# Side-chain substitutions in a minibinder against PotA

The starting design was an 89-residue minibinder that rested its β-strands and a neighbouring loop against the spermidine/putrescine import ATP-binding protein PotA. All structures and binding changes were computed, not measured, and reflect how a predictive model rated each variant's interface.

Target sequence: MTLAVQFTQVSRLFGEVKAVDRVSIDIQDGEFFSMLGPSGSGKTTCLRLIAGFEQPSHGSIRIHGAEAAGLPPYQRDVNTVFQDYALFPHMSVLDNVAYGLKVKGVGKQERRARAEEALGMVALGGYGARKPVQLSGGQRQRVALARALVNRPRVLLLDEPLGALDLKLREQMQSELKKLQRQLGITFIFVTHDQTEALSMSDRVAVFNRGRIEQVDTPRNLYMKPATTFVAEFVGTSNVLRGDLASQLAGNALPFSIRPEHIRLGEAAASGQVQVSGVLHDIQYQGSATRYELKLDNGQLLNVSQANNQWQADVAQLQPGQRLAAHWAREAMTPLQETVLSEGR

Starting binder sequence: MMKIENVHRIFENDDYAIYQFFLRIQFKHPPSYPELFLTVRADTSDGDAKRLMGELSVETIINEYGVDPNDVSTGDIDFSDVDEFFANQ

A model of the two together, with the target as the first chain:
Amino acid sequence: MTLAVQFTQVSRLFGEVKAVDRVSIDIQDGEFFSMLGPSGSGKTTCLRLIAGFEQPSHGSIRIHGAEAAGLPPYQRDVNTVFQDYALFPHMSVLDNVAYGLKVKGVGKQERRARAEEALGMVALGGYGARKPVQLSGGQRQRVALARALVNRPRVLLLDEPLGALDLKLREQMQSELKKLQRQLGITFIFVTHDQTEALSMSDRVAVFNRGRIEQVDTPRNLYMKPATTFVAEFVGTSNVLRGDLASQLAGNALPFSIRPEHIRLGEAAASGQVQVSGVLHDIQYQGSATRYELKLDNGQLLNVSQANNQWQADVAQLQPGQRLAAHWAREAMTPLQETVLSEGR
Amino acid sequence: MMKIENVHRIFENDDYAIYQFFLRIQFKHPPSYPELFLTVRADTSDGDAKRLMGELSVETIINEYGVDPNDVSTGDIDFSDVDEFFANQ
């Protein structure tokens, strides 16, 4: 496997603010890689460092094995899809998609044909003659994607490109982006705050917090084996239990996570189970599953998720206010660390 | 320590022209390279287009990089690539 992008101890400072703080990442060529995190976590700055819109304060960045330090954006073999689309209102959709080919000297007939092909990839076939004002926000975003793909860059950077789409179209575009990446074989680097997008599309995900990486892993491992309390709380739904209760249940001082779907209501019947008791605080029917919220004796909330099977007619009639036990296999517990503790202070 | 780099005229018709360029900005930090787009009337002279590129660049530095308006002017910009671009038209 060859690397498309490599960060080695990269920092970007703006005065005293460490927007990116000693980040190391290896992104493989042809990989769908996502950077996931809250606003201000450093993910967008990392995207800009790859694109060349910002230069690193420290560390090195290699793109396809070549040091990128000192290279301006227009000398890098990357294209960026921005959150705000940045379509030219006076140009047709087709001309918006094709302008980068014009800059490269591609003739009018050829660049229009390639732009039409790119529009077809994003389900906007036949829209070439329209102006941006005639498009919905989601359609404008798809035009921006076609524009970034039209010259087949080796690396495509996507900055929250699905944020303006309704749920159905977002799911469709996720599938289309995944298929396009597989067909084209180019590297996608996708920046998002939405964990569902990152987990569903990506080969690997880097979880960012406060300018640093908390964990880089496959979607499955981020969900099943979170390394830190931040990842456990940010990726999916989890219970993170701390303090004296965690010490009692786990036998050590570390917090641990336990996923709601791994917890059963009722008394434990077998050894090797961990049991807690609490008062049923809330019940939320969600269709395919029901979510139960227990208030434990120490005041912490425990979420339990139980799949709803169509033929289980004798489900126990639970009411808020009841005192219940809940239990799980000890192996379902994942010990966690608080945010990276080994960095030199 | 500002320079306008990599100028292209990416669109033109009877009414408008659009220029695309990068602005290299370096003060206390490593360089930043925002991409800028300038739309002008089709009959805009090369000299006026250059002036407008400079004005957009100063506006960007003030608004997006927080520089005091009194500390920056178009006189701080290296226009050599802009001059070369228009000389080669």

On the binder's strands, Ile10, Phe11, Ile18 and Phe37 covered a hydrophobic patch formed by target Phe88, Met91 and Tyr99. At its edges, binder His8 met target Val103, and binder Tyr16 met target His90. The binder's Glu5, Asn6 and Phe22 gathered around target Tyr74. Its loop from His29 to Tyr33 lay along target Arg12 to Gly15 and Phe53 to Ser57, held by packing and by hydrogen bonds, mostly involving backbone atoms.

## 1. R41K, D46P, E55K

The mutant combining R41K, D46P and E55K scored far below the starting design. None of the original residues had made lasting contact with PotA, so the contacts did not explain why the mutant could not be reliably placed. Proline may have disturbed the binder's first helix.

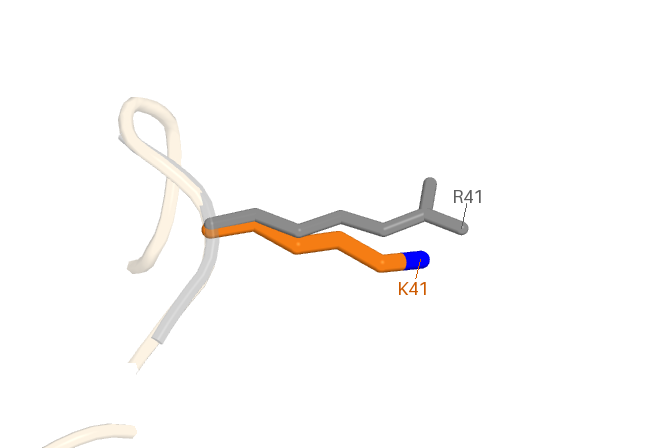
R41K overlaid on the starting pose, with no target residue near enough to draw; close-ups show old side chains in gray, new ones in orange and target residues in blue. Dashes in these pictures mark polar contacts in a single prediction; a bond that most other predictions lack is treated as absent in the text.

## 2. N6V, F11I, H29D, T39Y

Together, N6V, F11I, H29D and T39Y were predicted to impair binding severely. Binder Asn6 had lain against target Tyr74 and binder Phe11 against target Met91, while binder His29 had hydrogen-bonded to the target backbone. No dependable complex emerged, perhaps because all three contact regions changed at once.

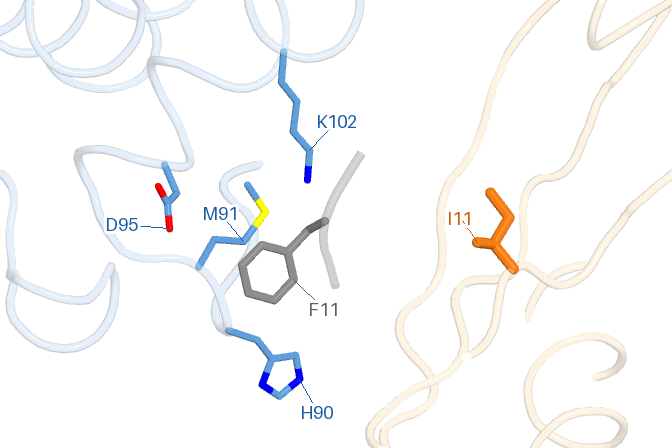
F11I on the starting pose, near target His90, Met91, Asp95 and Lys102.

## 3. N6R, H8D, Y33W

With N6R, H8D and Y33W, the modelled interaction got much weaker, and the binder's position became uncertain. Binder Tyr33 had fitted against target Gln55, Pro72 and Pro73, where tryptophan may have been too bulky. Replacing binder His8 with aspartate would also have put a charge beside the target's nonpolar Val103.

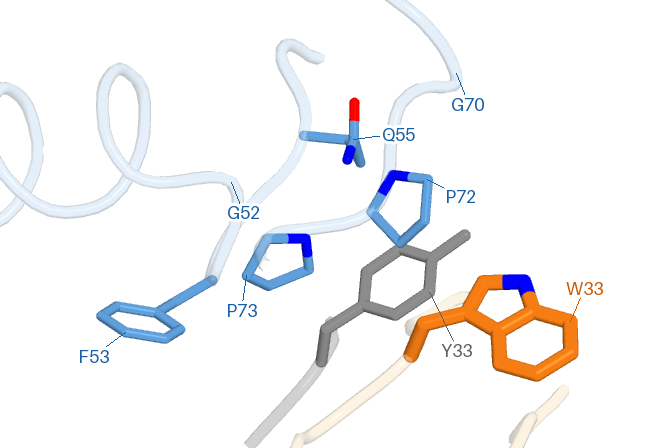
Y33W on the starting pose, among target Phe53, Gln55, Pro72 and Pro73.

## 4. N6S, F11Y, E12D, E35A

The substitutions N6S, F11Y, E12D and E35A scored far below the start and gave no trustworthy pose. Binder Glu12 and Glu35 had only grazed PotA. Altered packing of binder positions 6 and 11 on target Tyr74 and Met91 was therefore a plausible cause, though neither change was tested alone.

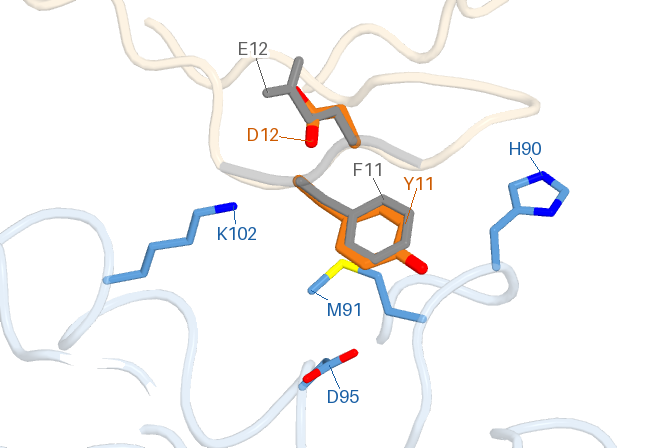
F11Y and E12D on the starting pose, beside target His90, Met91, Asp95 and Lys102.

## 5. F11L, Y16R, Y65V

A large loss of predicted binding followed F11L, Y16R and Y65V. The binder's Phe11 and Tyr16 rings had covered target Met91 and His90, whereas its Tyr65 had only brushed target Glu54. Removing both rings from that target loop may have loosened the packing, but the mutant's placement was too uncertain to tell.

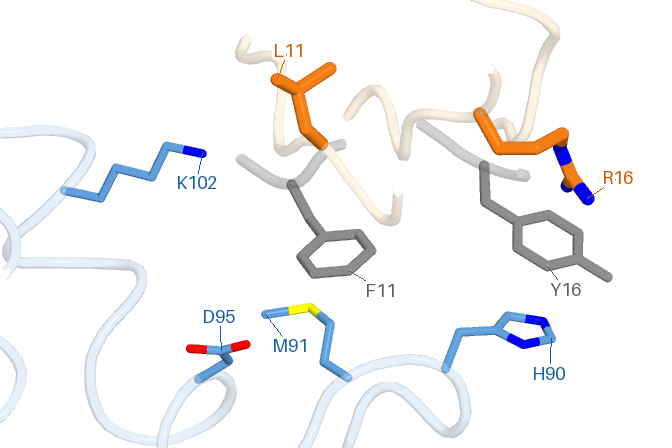
F11L and Y16R on the starting pose, with target His90 and Met91.

## 6. I10V, F11L, F22G, Y33H

The modelled interaction weakened sharply with I10V, F11L, F22G and Y33H, and no convincing arrangement was found. Each substitution shrank a contacting side chain. Glycine left nothing to replace the binder's Phe22 ring against target Pro73 and Tyr74, and it also tends to destabilize strands.

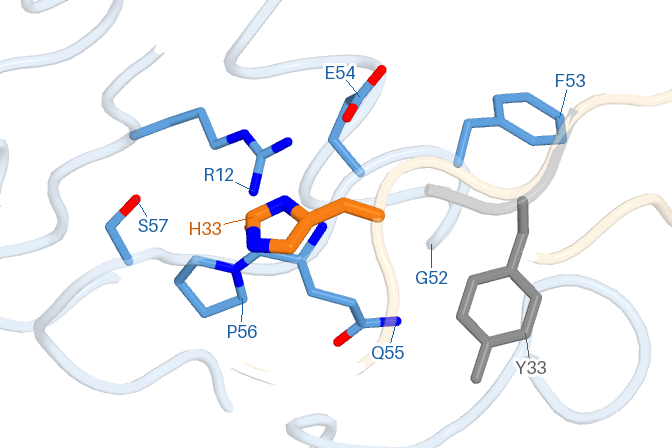
Y33H on the starting pose, near target Phe53, Glu54 and Gln55.

## 7. P30G, D78S, D83Y

P30G, D78S and D83Y were predicted to improve binding, and this mutant became the current lead. Binder Gly30 gave up the proline's packing on target Gln55, Pro56 and Ser57 but kept its backbone hydrogen bond to target Arg12. The backbones of binder His29 and Pro31 gained bonds to the same arginine, and the former also bonded to target Ser57. Glycine's flexibility may have let the loop settle more favorably. Binder positions 78 and 83 stayed off the interface, although their contribution could not be excluded.

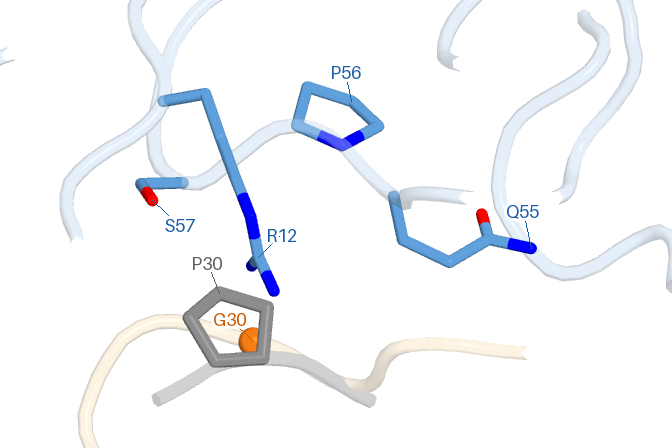
P30G with target Arg12, Gln55, Pro56 and Ser57.

## 8. P34K, E35D, F37R

Adding P34K, E35D and F37R gave a mutant that scored far below the current lead. Binder Phe37 had nestled against target Phe88 and Tyr99; arginine still touched the former but hydrogen-bonded to the latter. Binder Asp35 gained packing on target Phe53, Lys34 of the binder made no lasting contact, and its Tyr33 left target Gln55. A charge in the aromatic patch may have cost more than the new bond returned.

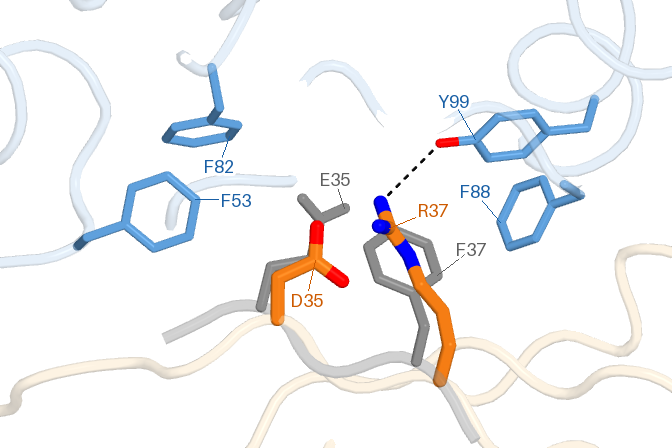
F37R and E35D with target Phe53, Phe82, Phe88 and Tyr99.

## 9. E5T, F11M, F22G, H29D

E5T, F11M, F22G and H29D made the modelled interaction far weaker, leaving the pose unresolved. In the current lead, binder Glu5 hydrogen-bonded to target Tyr74, and binder Phe22 lay against target Phe53, Pro73 and Tyr74. Threonine and glycine probably lacked the reach to hold this region, though the other substitutions could also have mattered.

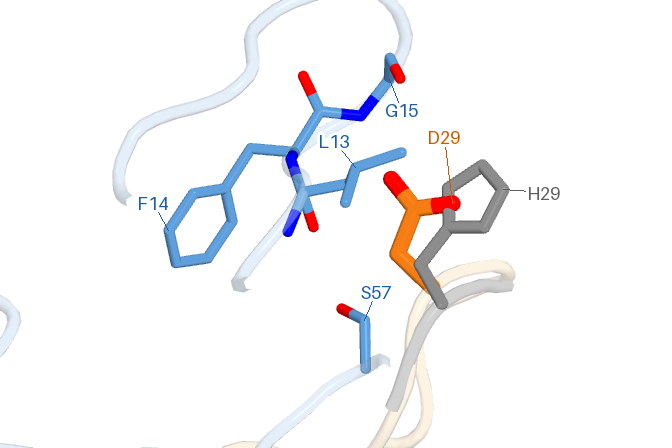
H29D on the lead's pose, beside target Leu13, Phe14, Gly15 and Ser57.

## 10. I10V, I18A, F22L, P31A

The set I10V, I18A, F22L and P31A was predicted to impair binding greatly. Both binder isoleucines had pressed on target Phe88, with one also reaching target Tyr99 and the other target Met91. All the replacements were nonpolar but smaller, and no reliable complex formed, suggesting that size and shape mattered as well as hydrophobicity.

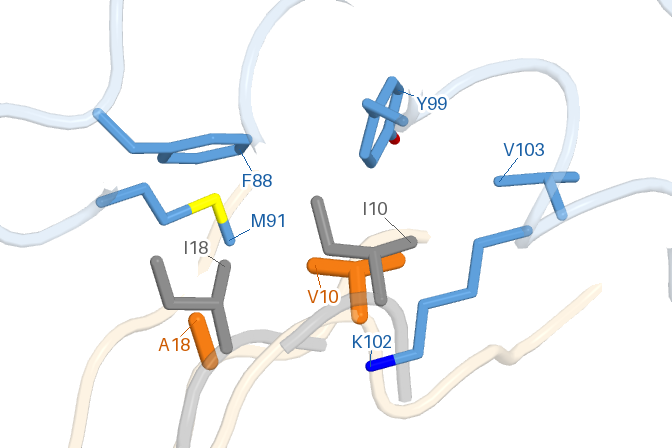
I10V and I18A with target Phe88, Met91 and Tyr99.

## 11. R41K, D48E, A49V, I61A

The mutant carrying R41K, D48E, A49V and I61A scored above the current lead and replaced it. These positions, in the binder's fourth strand and first helix, had no steady contact with PotA before or after, so the contacts left the gain unexplained. Since R41K was tolerated here, the first mutant's decline more likely involved D46P or E55K.

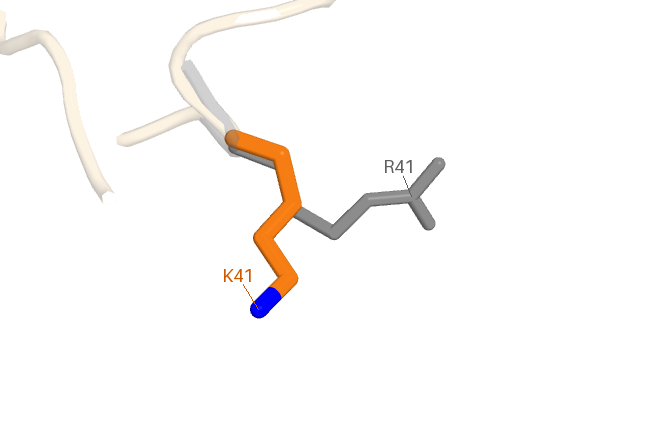
R41K, with no target residue close enough to draw.

## 12. I10Y, I18M, P31E

Predicted binding fell steeply with I10Y, I18M and P31E. Binder Tyr10 kept contact with target Tyr99 but traded target Phe88 for Met91 and Lys102, while binder Met18 and Phe11 both lost target Met91. Binder Glu31 retained the proline's contacts, although its neighbour Gly30 no longer bonded to target Arg12. The larger tyrosine may have crowded the hydrophobic cluster out of its fit.

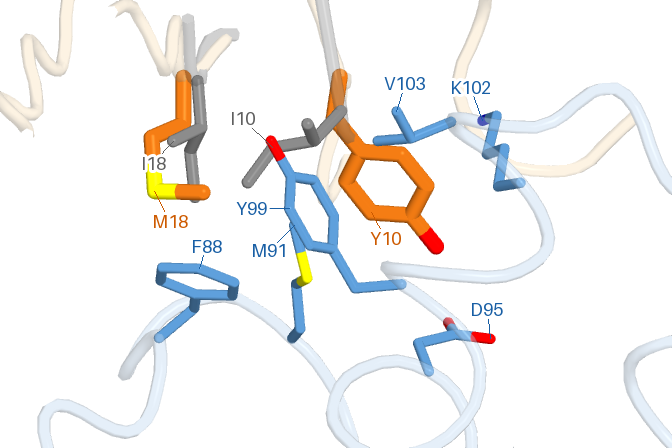
I10Y and I18M among target Phe88, Met91, Tyr99 and Lys102.

## 13. F11W, F22Y, H29K, G30R

With F11W, F22Y, H29K and G30R, the modelled interaction got weaker. Binder Trp11 kept target Met91 and added target His90 and Asp95, hydrogen-bonding to the latter, while binder Tyr22 preserved the old ring's contacts. In the binder's loop, Arg30 reached target Pro56 and Ser57, but Lys29 disengaged, and the hydrogen bonds to target Arg12 and Gln55 disappeared. The loop's losses appeared to outweigh the added contacts.

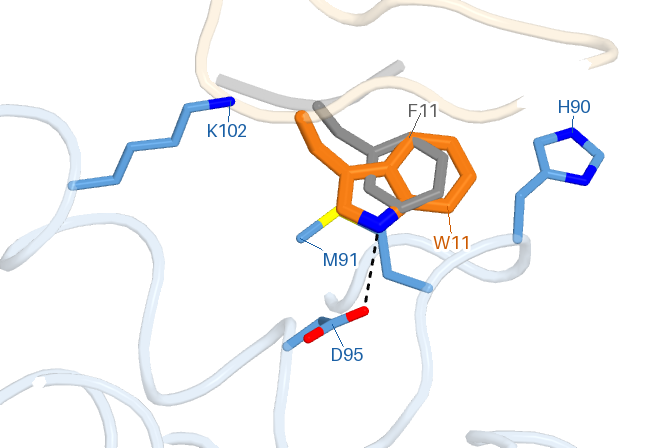
F11W with target His90, Met91, Asp95 and Lys102.

## 14. N6K, F11I, F22L

N6K, F11I and F22L scored far below the current lead, without a credible pose. Binder Asn6 and Phe22 had both touched target Tyr74, and binder Phe11 had rested on target Met91. Branched aliphatic side chains may have been poor stand-ins for the two flat rings.

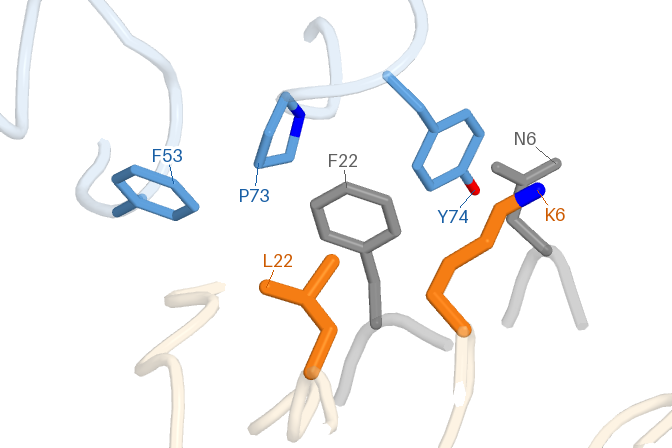
F22L and N6K near target Phe53, Pro73 and Tyr74.

## 15. N6F, H29V, S32E, Y33M

Combining N6F, H29V, S32E and Y33M was predicted to impair binding heavily, and the binder could not be placed with confidence. Its Ser32 had hydrogen-bonded to target Arg12 and Glu54, and a glutamate there might have been repelled by the latter. Methionine also removed the binder's Tyr33 ring from target Phe53, Gln55, Pro72 and Pro73.

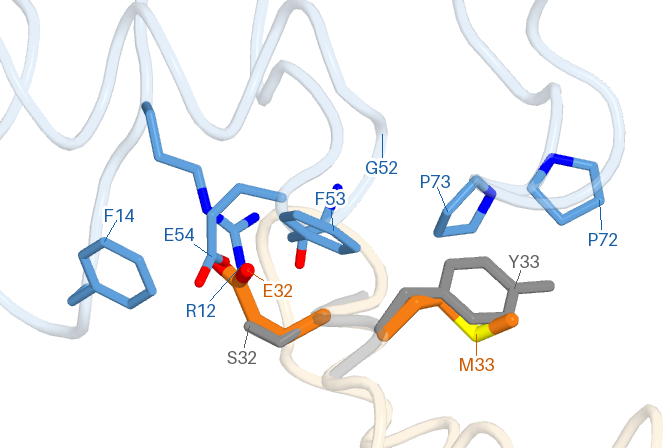
Y33M and S32E on the lead's pose, with target Arg12, Phe53, Glu54, Pro72 and Pro73.

## 16. R9Q, I10Y, I18K, F22M

The modelled interaction became much weaker after R9Q, I10Y, I18K and F22M. Binder Ile18 had sat against target Phe88 and Met91, so lysine would have brought a charge into a nonpolar site beside the enlarged binder residue 10. With no dependable pose, this explanation remained tentative.

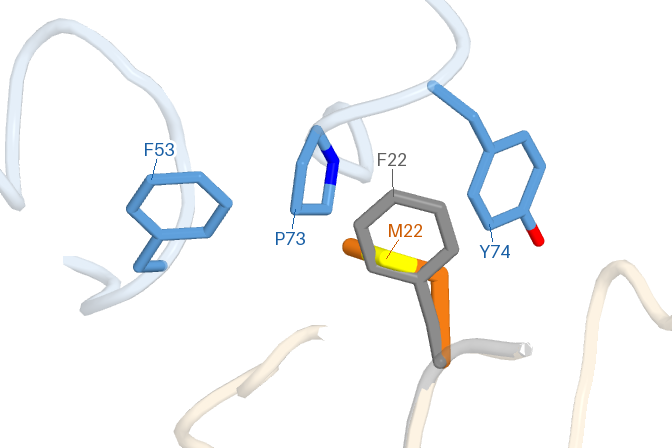
F22M on the lead's pose, beside target Phe53, Pro73 and Tyr74.

## 17. F11P, H29Q, Y33T

The F11P, H29Q and Y33T mutant scored far below the current lead. Binder Gln29 kept the histidine's contacts and added a hydrogen bond to the backbone of target Gly15. Binder Thr33 held the backbone bond to target Phe53 but packed only against target Pro73, and binder Pro11 scarcely reached target Met91. Despite new contacts from binder Ile10 and Glu12, its Ile18 lost target Met91 and its Tyr65 lost a bond to target Arg48. The missing rings and a proline within a strand were the likeliest causes.

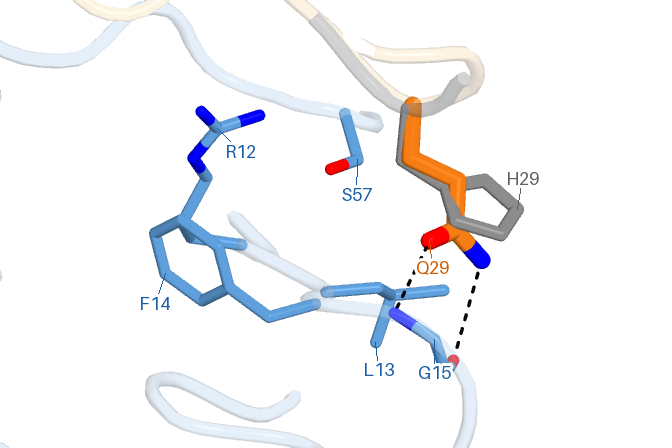
H29Q with target Arg12, Leu13, Gly15 and Ser57.

## The resulting design and what PotA favors

The best design was mutant 11, which carried P30G, D78S and D83Y together with R41K, D48E, A49V and I61A. It scored above the start, and its interface was predicted with confidence.

Final binder sequence: MMKIENVHRIFENDDYAIYQFFLRIQFKHGPSYPELFLTVKADTSDGEVKRLMGELSVETAINEYGVDPNDVSTGDISFSDVYEFFANQ

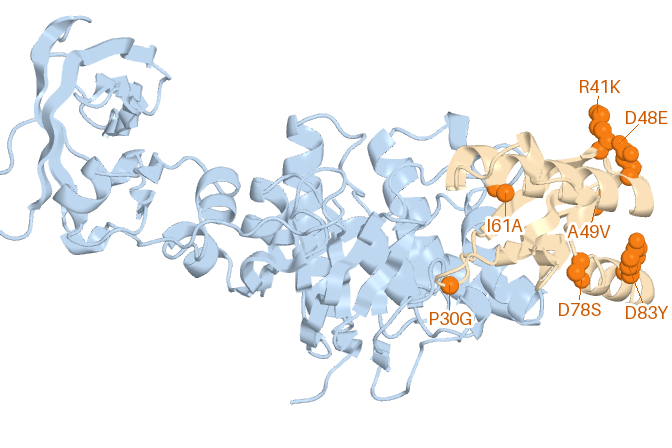
The final complex, with PotA in pale blue, the binder in pale orange and side chains that differ from the start as orange spheres.

Because substitutions always came in groups, preferences at single positions remained inferences. The predictions favored closely fitted hydrophobic side chains over target Phe88, Met91 and Tyr99: isoleucine at binder positions 10 and 18, and aromatic rings at 11 and 37. They also favored a ring at binder position 22 against target Pro73 and Tyr74, supported by the binder's Glu5 and Asn6, and tyrosine at binder position 33 against target Phe53, Gln55, Pro72 and Pro73.

In the binder's loop, they favored backbone hydrogen bonds to target Arg12, Phe53, Gln55 and Ser57, with a flexible glycine at binder position 30 and a small, polar serine at 32. The changes to avoid, by these predictions, were shrinking or overfilling the hydrophobic cluster, placing charges in it, putting proline into strands or helices, and gaining side-chain contacts at the expense of the loop's hydrogen bonds.